# Reading a helical groove: designing a minibinder for a TetR-like regulator

The target is a TetR family transcriptional regulator-like protein from Gammaproteobacteria. TetR family proteins typically bind DNA and control gene expression.

Target sequence: MDTREQLLSCVREFEQNSESITISKVAHKCGLSHSLIYNRHPDIKEMINNLKKKQKEQALVDQQKDQTKKLLKRNENLERKLAEAKGKDDKETIAMLMAHIHELYSMYDSLLEERNAFAQRILELES

Starting binder sequence: SKSASEIVRKESKELKKKQAKFLIELKKLFIELQKLQEKEDSDGDEETDETIPEMIEKFAKEYKAMFKIILSLQKFIQKLKKAIKELEKKQ

Backbone model:
Amino acid sequence: MDTREQLLSCVREFEQNSESITISKVAHKCGLSHSLIYNRHPDIKEMINNLKKKQKEQALVDQQKDQTKKLLKRNENLERKLAEAKGKDDKETIAMLMAHIHELYSMYDSLLEERNAFAQRILELES
Amino acid sequence: SKSASEIVRKESKELKKKQAKFLIELKKLFIELQKLQEKEDSDGDEETDETIPEMIEKFAKEYKAMFKIILSLQKFIQKLKKAIKELEKKQ
Repeated sequence: MDTREQLLSCVREFEQNSESITISKVAHKCGLSHSLIYNRHPDIKEMINNLKKKQKEQALVDQQKDQTKKLLKRNENLERKLAEAKGKDDKETIAMLMAHIHELYSMYDSLLEERNAFAQRILELES
Repeated sequence: SKSASEIVRKESKELKKKQAKFLIELKKLFIELQKLQEKEDSDGDEETDETIPEMIEKFAKEYKAMFKIILSLQKFIQKLKKAIKELEKKQ
């Protein structure tokens, strides 16, 4: 019975399955205590924490890709609706375009604030 | 290699140009819309320089321009996140 090998196998399973990892989850999956990992396997604790950080970073990347895909799909739907509305209720078509432009402007303002915060953080880190 | 601050400065200048252009075009769009609304409220003035289909095309053009600006800004934010991650590693 090798507790270290059991812990490493559990951590590998979380990584292979792309499962959200925490020390608590690894302990539960292995049937071991949290304190065992903290006190007797600090290298495995560090490994779990590094994998958790990596998963958080990948989730942010995936979230940005999902937002971009949703925006592209919304644009395709708008172009299709414009093609279908041609020669029909023009007043309603203009109102739809106005609402979409206002929505995009709101998104622009939010993204600009996010960009400004990250740009400021970079200046602080390099100074 | 280029510093993150230099990348931010360069992209900020480009973003300012896009923002100024976008605000100008948006103002033009609202003026055109206001003219259209006034025309609909007027019973005695049937003459117009612009048709409603032409207005729709102008609105669609401005939406597409805004959409491209938002995509560009999203990509730039991804560059900033990566730069922050690399700078924090050097700590």

Every structure and every change in binding described here was computed by a prediction model; nothing was measured.

The binder lays two helices along the target's helices. Helix 1 runs from the target's Glu126, past Arg115, Tyr108 and Tyr105, to Met98, Ile94 and Lys91. Helix 2 is greasier: its Phe67, Ile70, Leu73, Ile77, Leu80 and Ile84 follow a seam from the target's Leu71 and Leu104 to Phe118 and Ile122. Charged and polar pairs line the edges. Each mutant below is compared with the parent sequence, meaning the best design so far.

## Leu71Gly + Ile77Leu

Problem: Which direction does the predicted affinity move with Leu71Gly + Ile77Leu?

Solution: Sharply downward, so the starting design remains the parent. Binder Leu71 packs against the target's own Leu71, while Ile77 touches Leu111, Glu114, Arg115 and Phe118. The mutant has no reliable predicted pose. Glycine removes a greasy side chain and may loosen the helix, but the two substitutions cannot be separated.

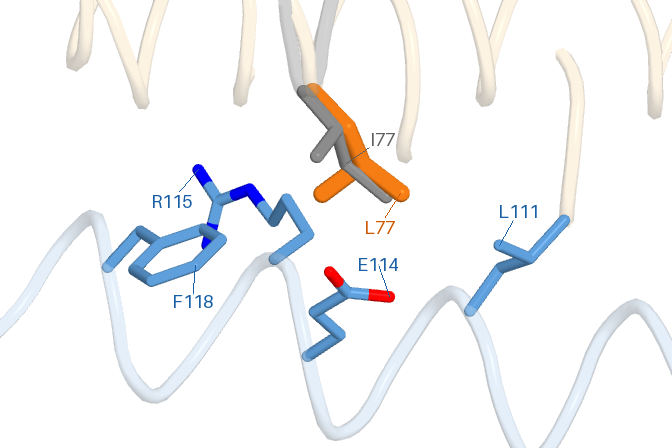
Ile77Leu laid onto the earlier design's pose, with the old side chain gray, the new one orange, and target Leu111, Glu114, Arg115 and Phe118 blue. Each close-up shows one of several predicted models, with close polar atoms joined by dashes; the description keeps to bonds found in a majority of the models.

## Phe67Ala + Ile77Val + Leu87Thr + Gln91Ser

Problem: What is the likely effect of Phe67Ala + Ile77Val + Leu87Thr + Gln91Ser?

Solution: Likely a large loss in binding; the parent is kept. Phe67 fills space beside target Leu71, Leu72 and Asn75, and Leu87 covers Ile122, Leu125 and Glu126. Gln91 has only a slight contact with Leu125. The model no longer places the binder with confidence. Three of the substitutions trim greasy side chains, which plausibly weakens the packing, though no single one can be blamed.

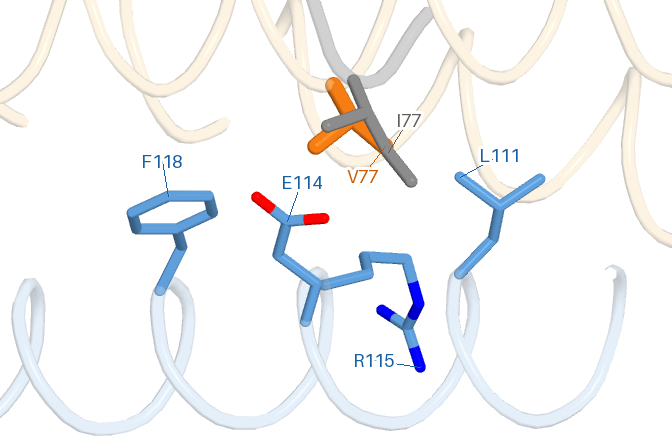
Ile77Val beside target Leu111, Glu114, Arg115 and Phe118.

## Ser3Asp + Ser5Arg + Ile70Asp + Phe76Leu

Problem: Is the Ser3Asp + Ser5Arg + Ile70Asp + Phe76Leu mutant predicted to bind less well than the parent sequence?

Solution: Yes, far less well, and the parent stands. Ile70 sits among target Leu71, Leu104 and Met107, where a charged aspartate would probably be costly. Ser5 hydrogen-bonds to Glu126, Phe76 packs on Arg115, and Ser3 only grazes Glu126. With the predicted pose lost, their shares remain unknown.

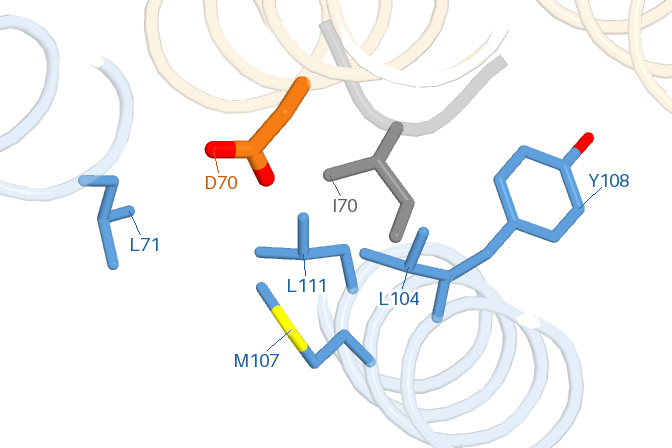
Ile70Asp facing target Leu71, Leu104, Met107, Tyr108 and Leu111.

## Lys39Ile + Ile56Leu + Leu73Ser + Gln78Lys

Problem: Has the Lys39Ile + Ile56Leu + Leu73Ser + Gln78Lys mutant improved predicted binding over the parent sequence?

Solution: No, predicted binding declines steeply, and the parent is unchanged. Leu73 packs on target Tyr108, Leu111 and Arg115; serine is smaller and polar, a likely poor fit there. Ile56 meets Asp90 and Thr93, Gln78 meets Gln64, and Lys39 has no lasting contact. The mutant's interface cannot be read reliably, so the cause stays open.

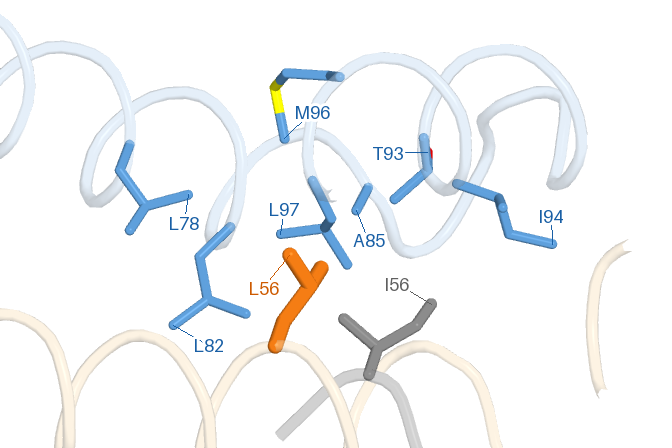
Ile56Leu near target Leu78, Leu82, Ala85, Thr93, Ile94, Met96 and Leu97.

## Lys85Glu

Problem: Does Lys85Glu compromise predicted binding?

Solution: It doesn't; the model expects stronger binding, and this mutant becomes the new parent. Lys85 makes no steady contact, and Glu85 only brushes target Leu60. Elsewhere, Leu23 gains Tyr105, Ile56 gains Leu82 and Leu80 gains Ala119, while Glu40 loses Lys91 and Tyr63 loses His100. These modest shifts don't clearly explain the gain.

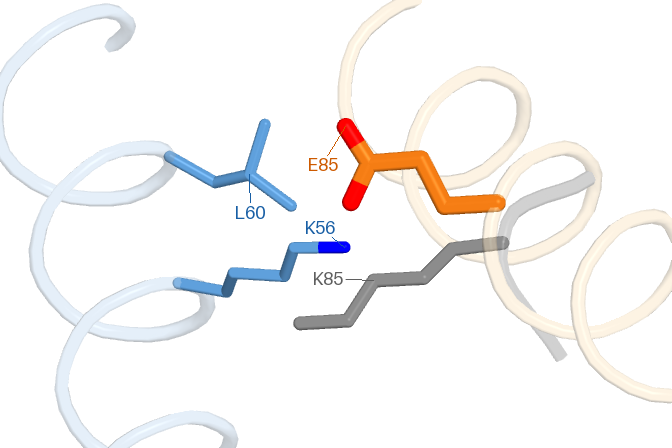
Lys85Glu near target Lys56 and Leu60, with the old binder laid onto the new pose.

## Leu15Phe + Leu33Ile + Glu40Asp + Leu71Asp

Problem: Following Leu15Phe + Leu33Ile + Glu40Asp + Leu71Asp, how does the binder compare with the parent sequence?

Solution: It is predicted to bind much worse, so the Glu85 parent is retained. Leu71Asp sets a charge against target Leu71, a plausible source of trouble. Leu33 packs on Ile94, Leu97 and Met98, and Leu15 on Arg115. Glu40 already lies near the like-charged Asp90, and aspartate keeps that charge. No dependable pose remains to divide the blame.

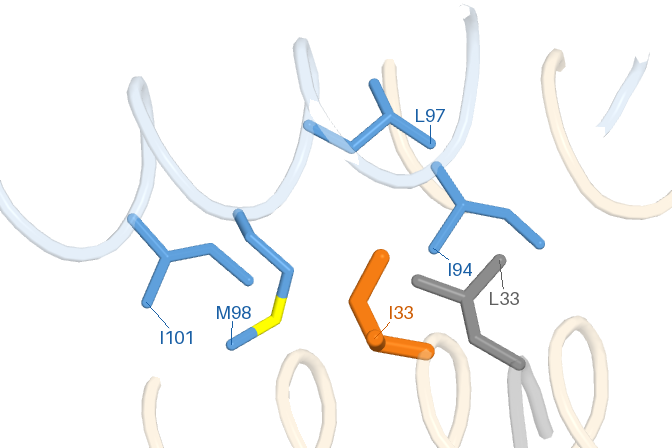
Leu33Ile beside target Ile94, Leu97, Met98 and Ile101.

## Ser5Trp + Gln37Tyr + Ile77Tyr + Leu87His

Problem: Which direction does the predicted affinity move with Ser5Trp + Gln37Tyr + Ile77Tyr + Leu87His?

Solution: Strongly downward; the parent does not change. Ile77 is surrounded by target Leu111, Glu114, Arg115 and Phe118, where bulky tyrosine may not fit. Ser5 hydrogen-bonds to Glu126, Gln37 packs on Ile94, and Leu87 on Leu125 and Glu126. The model finds no trustworthy arrangement for the mutant, and the four effects remain tangled.

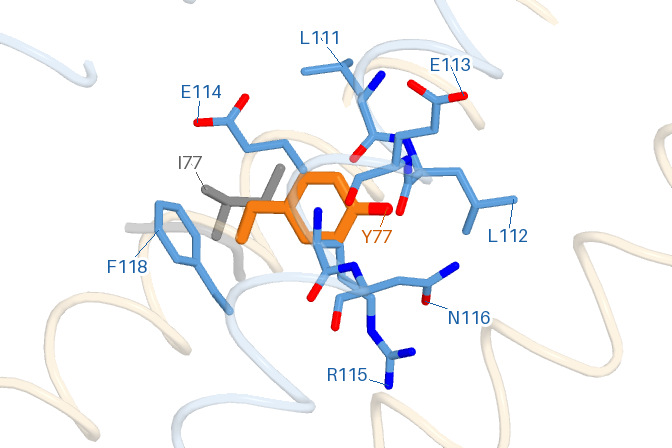
Ile77Tyr laid onto the earlier design's pose, near target Leu111, Leu112, Glu113, Glu114, Arg115, Asn116 and Phe118.

## Ala4Lys + Gln74Ala

Problem: What is the likely effect of Ala4Lys + Gln74Ala?

Solution: Likely no real change, and the parent is kept. Lys4 preserves the backbone hydrogen bond to target Glu126 and adds packing on it, a reasonable match of opposite charges. Ala74 gives up hydrogen bonds to Gln64, Gln67 and Thr68, leaving light touches on Gln67, Leu71 and Leu111. Whether the two effects offset each other is unclear from this pair.

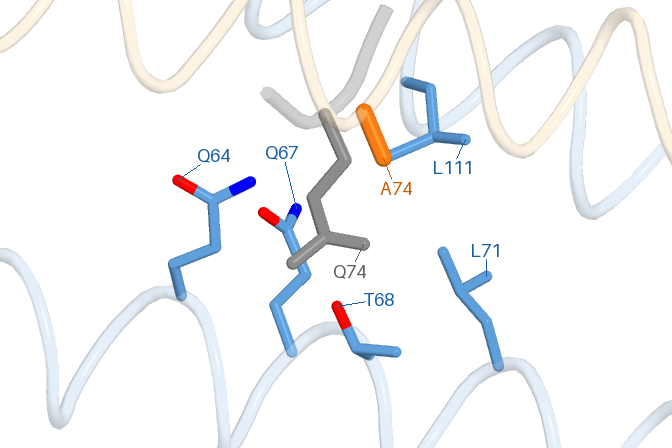
Gln74Ala, tested with Ala4Lys, near target Gln64, Gln67, Thr68, Leu71 and Leu111.

## Gln74Ala

Problem: Is the Gln74Ala mutant predicted to bind less well than the parent sequence?

Solution: No, about equally well; the parent stays. Alone, Ala74 loses the same hydrogen bonds to Gln64, Gln67 and Thr68 and keeps only a faint touch on Leu71. Those polar contacts therefore seem to add little net affinity in the model, perhaps because glutamine must give up water to make them.

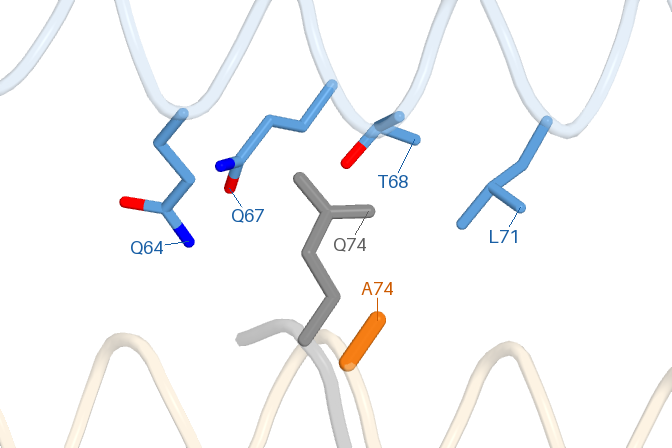
Gln74Ala on its own, near target Gln64, Gln67, Thr68 and Leu71.

## Gln19Leu

Problem: Does Gln19Leu improve predicted binding over the parent sequence?

Solution: No, predicted binding declines, and the parent holds. Both glutamine and leucine pack on target Tyr108, so the local contact doesn't explain the loss. Elsewhere, Leu15 loses Arg115 and Leu80 loses Ala119, which may contribute.

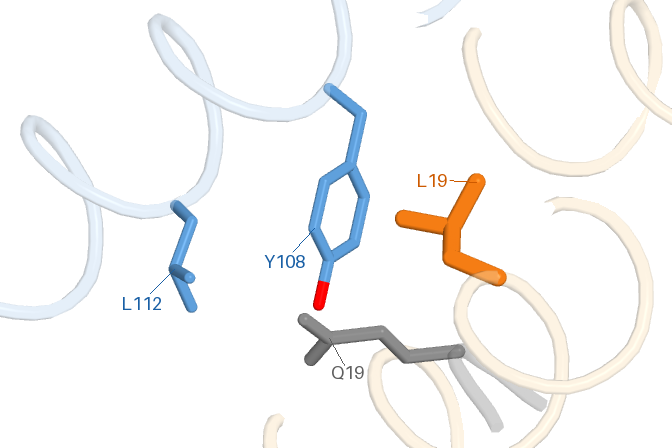
Gln19Leu beside target Tyr108 and Leu112.

## Phe67Trp + Ile84Val

Problem: Does Phe67Trp + Ile84Val compromise predicted binding?

Solution: No, binding is expected to stay intact, without a gain that would replace the parent. Trp67 keeps target Leu71 and Asn75 and exchanges Leu72 for Met107. Val84 still packs on Phe118, Arg121 and Ile122. Both replacements remain greasy, which probably helps preserve the interface.

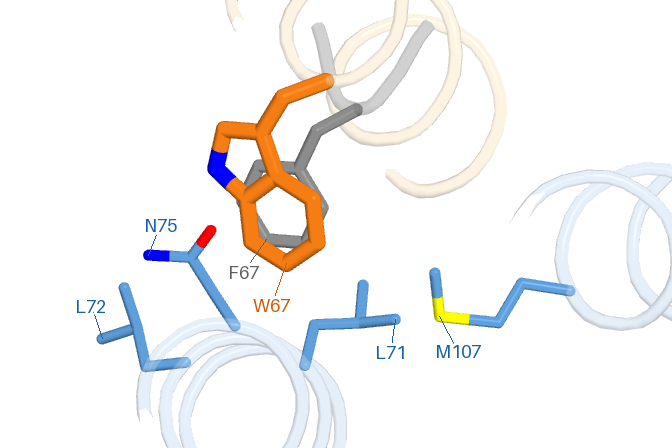
Phe67Trp among target Leu71, Leu72, Asn75 and Met107.

## Leu80Phe

Problem: Following Leu80Phe, how does the binder compare with the parent sequence?

Solution: It is predicted to bind comparably, and the parent remains in place. Phe80 keeps all of Leu80's packing on target Arg115, Phe118, Ala119 and Ile122, though Phe76 loses Arg115. This spot appears to accept either greasy shape.

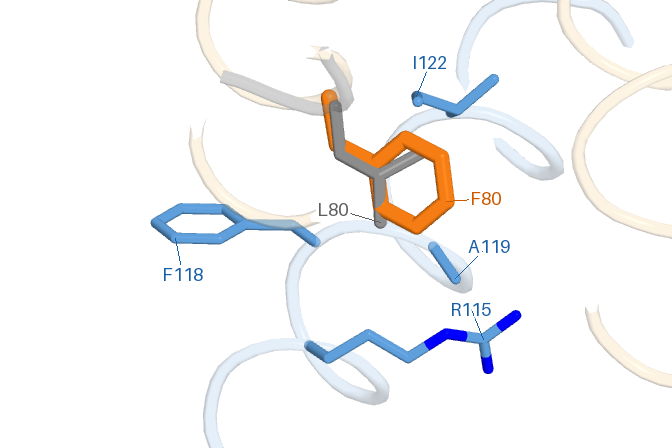
Leu80Phe packed near target Arg115, Phe118, Ala119 and Ile122.

## Leu23Lys + Lys81Thr

Problem: Which direction does the predicted affinity move with Leu23Lys + Lys81Thr?

Solution: Upward, and both substitutions enter the new parent. Lys23 keeps its backbone hydrogen bond to target Tyr105 but loses side-chain packing there. Position 81 moves from Phe118 to Val61, where threonine's small, uncharged side chain may suit better. Glu40 also gains a salt bridge with Lys91, while some packing by Leu15, Phe30 and Leu33 disappears. The pair's gain cannot be assigned to either member.

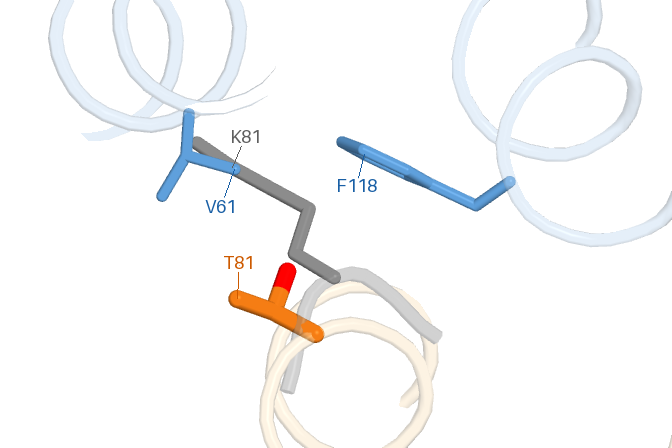
Lys81Thr near target Val61 and Phe118, with the old binder laid onto the new pose.

## Ile77Leu

Problem: What is the likely effect of Ile77Leu on its own?

Solution: Likely a large loss in binding, so the parent is unchanged. Yet Leu77 still packs on target Leu111, Arg115 and Phe118, adds Glu114, and Gln19 gains a hydrogen bond to Asp109. The contacts don't explain the drop. A subtle mismatch of side-chain shape is possible.

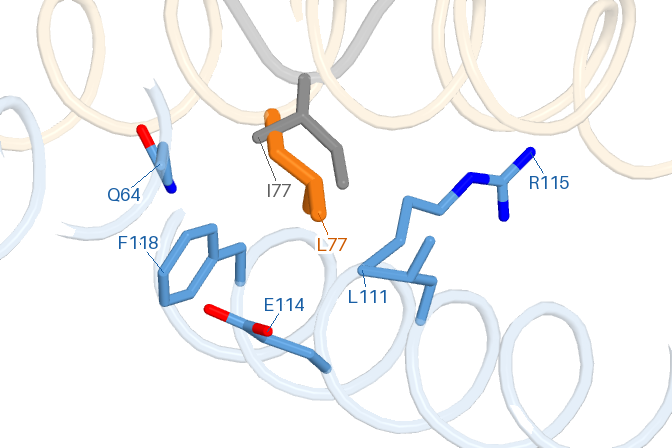
Ile77Leu alone, beside target Gln64, Leu111, Glu114, Arg115 and Phe118.

## Leu26Val

Problem: Is the Leu26Val mutant predicted to bind less well than the parent sequence?

Solution: Yes, less well; the parent stays. Leu26 packs on target Ile101 and Tyr105, whereas the smaller valine keeps only Ile101. That lost packing is a plausible reason, alongside the loss of Val8's backbone hydrogen bond to Arg115.

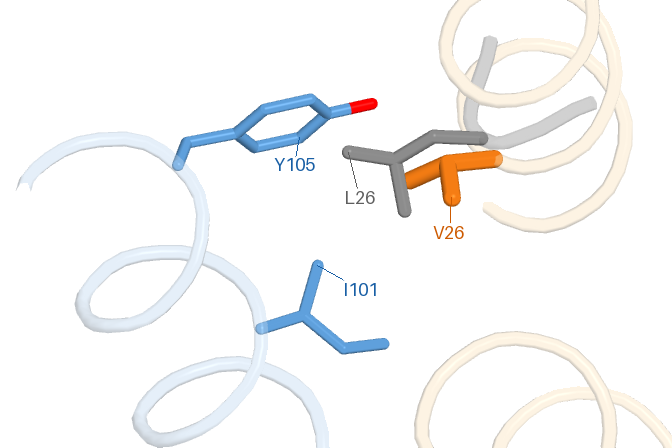
Leu26Val facing target Ile101 and Tyr105.

## Lys16Gly + Glu40Leu + Gln74Lys + Glu88Ala

Problem: Does Lys16Gly + Glu40Leu + Gln74Lys + Glu88Ala improve predicted binding over the parent sequence?

Solution: Yes, predicted binding improves, and all four substitutions are carried forward. Leu40 trades a salt bridge with target Lys91 for packing on Asp90 and Lys91. Lys74 hydrogen-bonds to Gln64 and Gln67. Ala88 loses a salt bridge with Arg121 but also removes a negative charge near Glu57, which may ease repulsion. Position 16 has no steady contact either way. Lys23 gains a salt bridge with Asp109, while Val8, Glu11 and Ser12 lose polar contacts with Arg115. The gain belongs to the group.

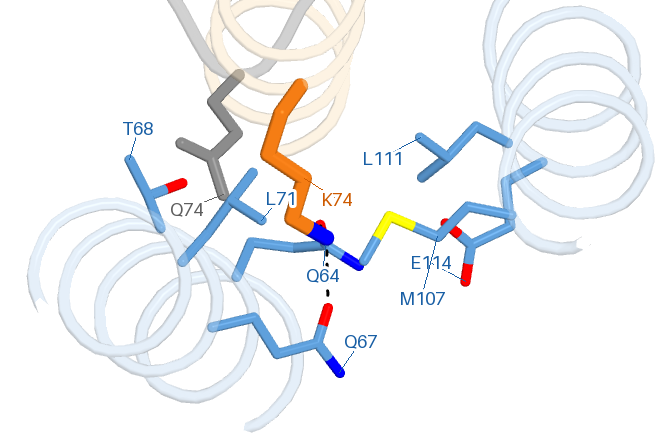
Gln74Lys near target Gln64, Gln67, Thr68, Leu71, Met107, Leu111 and Glu114.

## The overall best design

This last mutant is the overall best, predicted to bind far better than the starting design. It combines Lys16Gly, Leu23Lys, Glu40Leu, Gln74Lys, Lys81Thr, Lys85Glu and Glu88Ala.

Final binder sequence: SKSASEIVRKESKELGKKQAKFKIELKKLFIELQKLQEKLDSDGDEETDETIPEMIEKFAKEYKAMFKIILSLKKFIQKLTKAIEELAKKQ

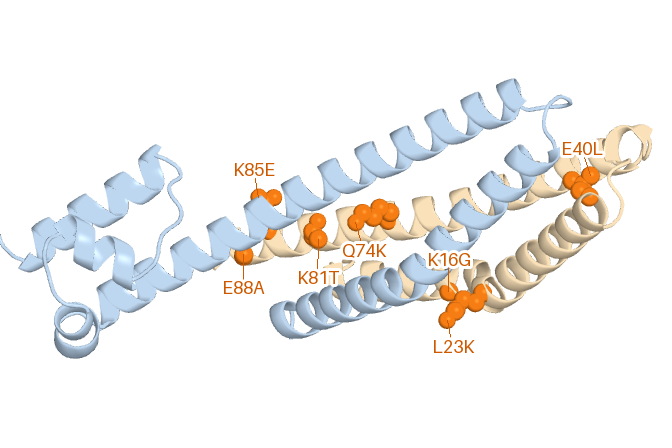
The whole final complex, with the target pale blue, the binder pale orange, and side chains that differ from the start shown as orange spheres.

## What this target wants from a binder

The predictions favor a continuous greasy seam on helix 2. Ile77 is its most sensitive tested position: leucine alone brings a large predicted loss, and valine and tyrosine appear only in groups that fail. Keep isoleucine there. Position 67 seems to want a large aromatic, since tryptophan is tolerated alongside Ile84Val. Position 80 accepts leucine or phenylalanine. On helix 1, Leu26 is favored over valine against Ile101 and Tyr105, and Gln19 over leucine beside Tyr108.

The edges allow more variety. Glu85 is favored over lysine on its own evidence. Position 74 tolerates alanine, and lysine there belongs to an improved group. Lys23, Thr81, Leu40 and Ala88 also arrive in improved groups, so their separate value is uncertain.

Avoid putting charge, small polar groups or glycine into the seam at positions 70, 71 and 73. Every such mutant fares far worse in the predictions, though always with other substitutions present. Finally, don't judge by contacts alone: Ile77Leu keeps its neighbors and is still predicted to lose much of its binding.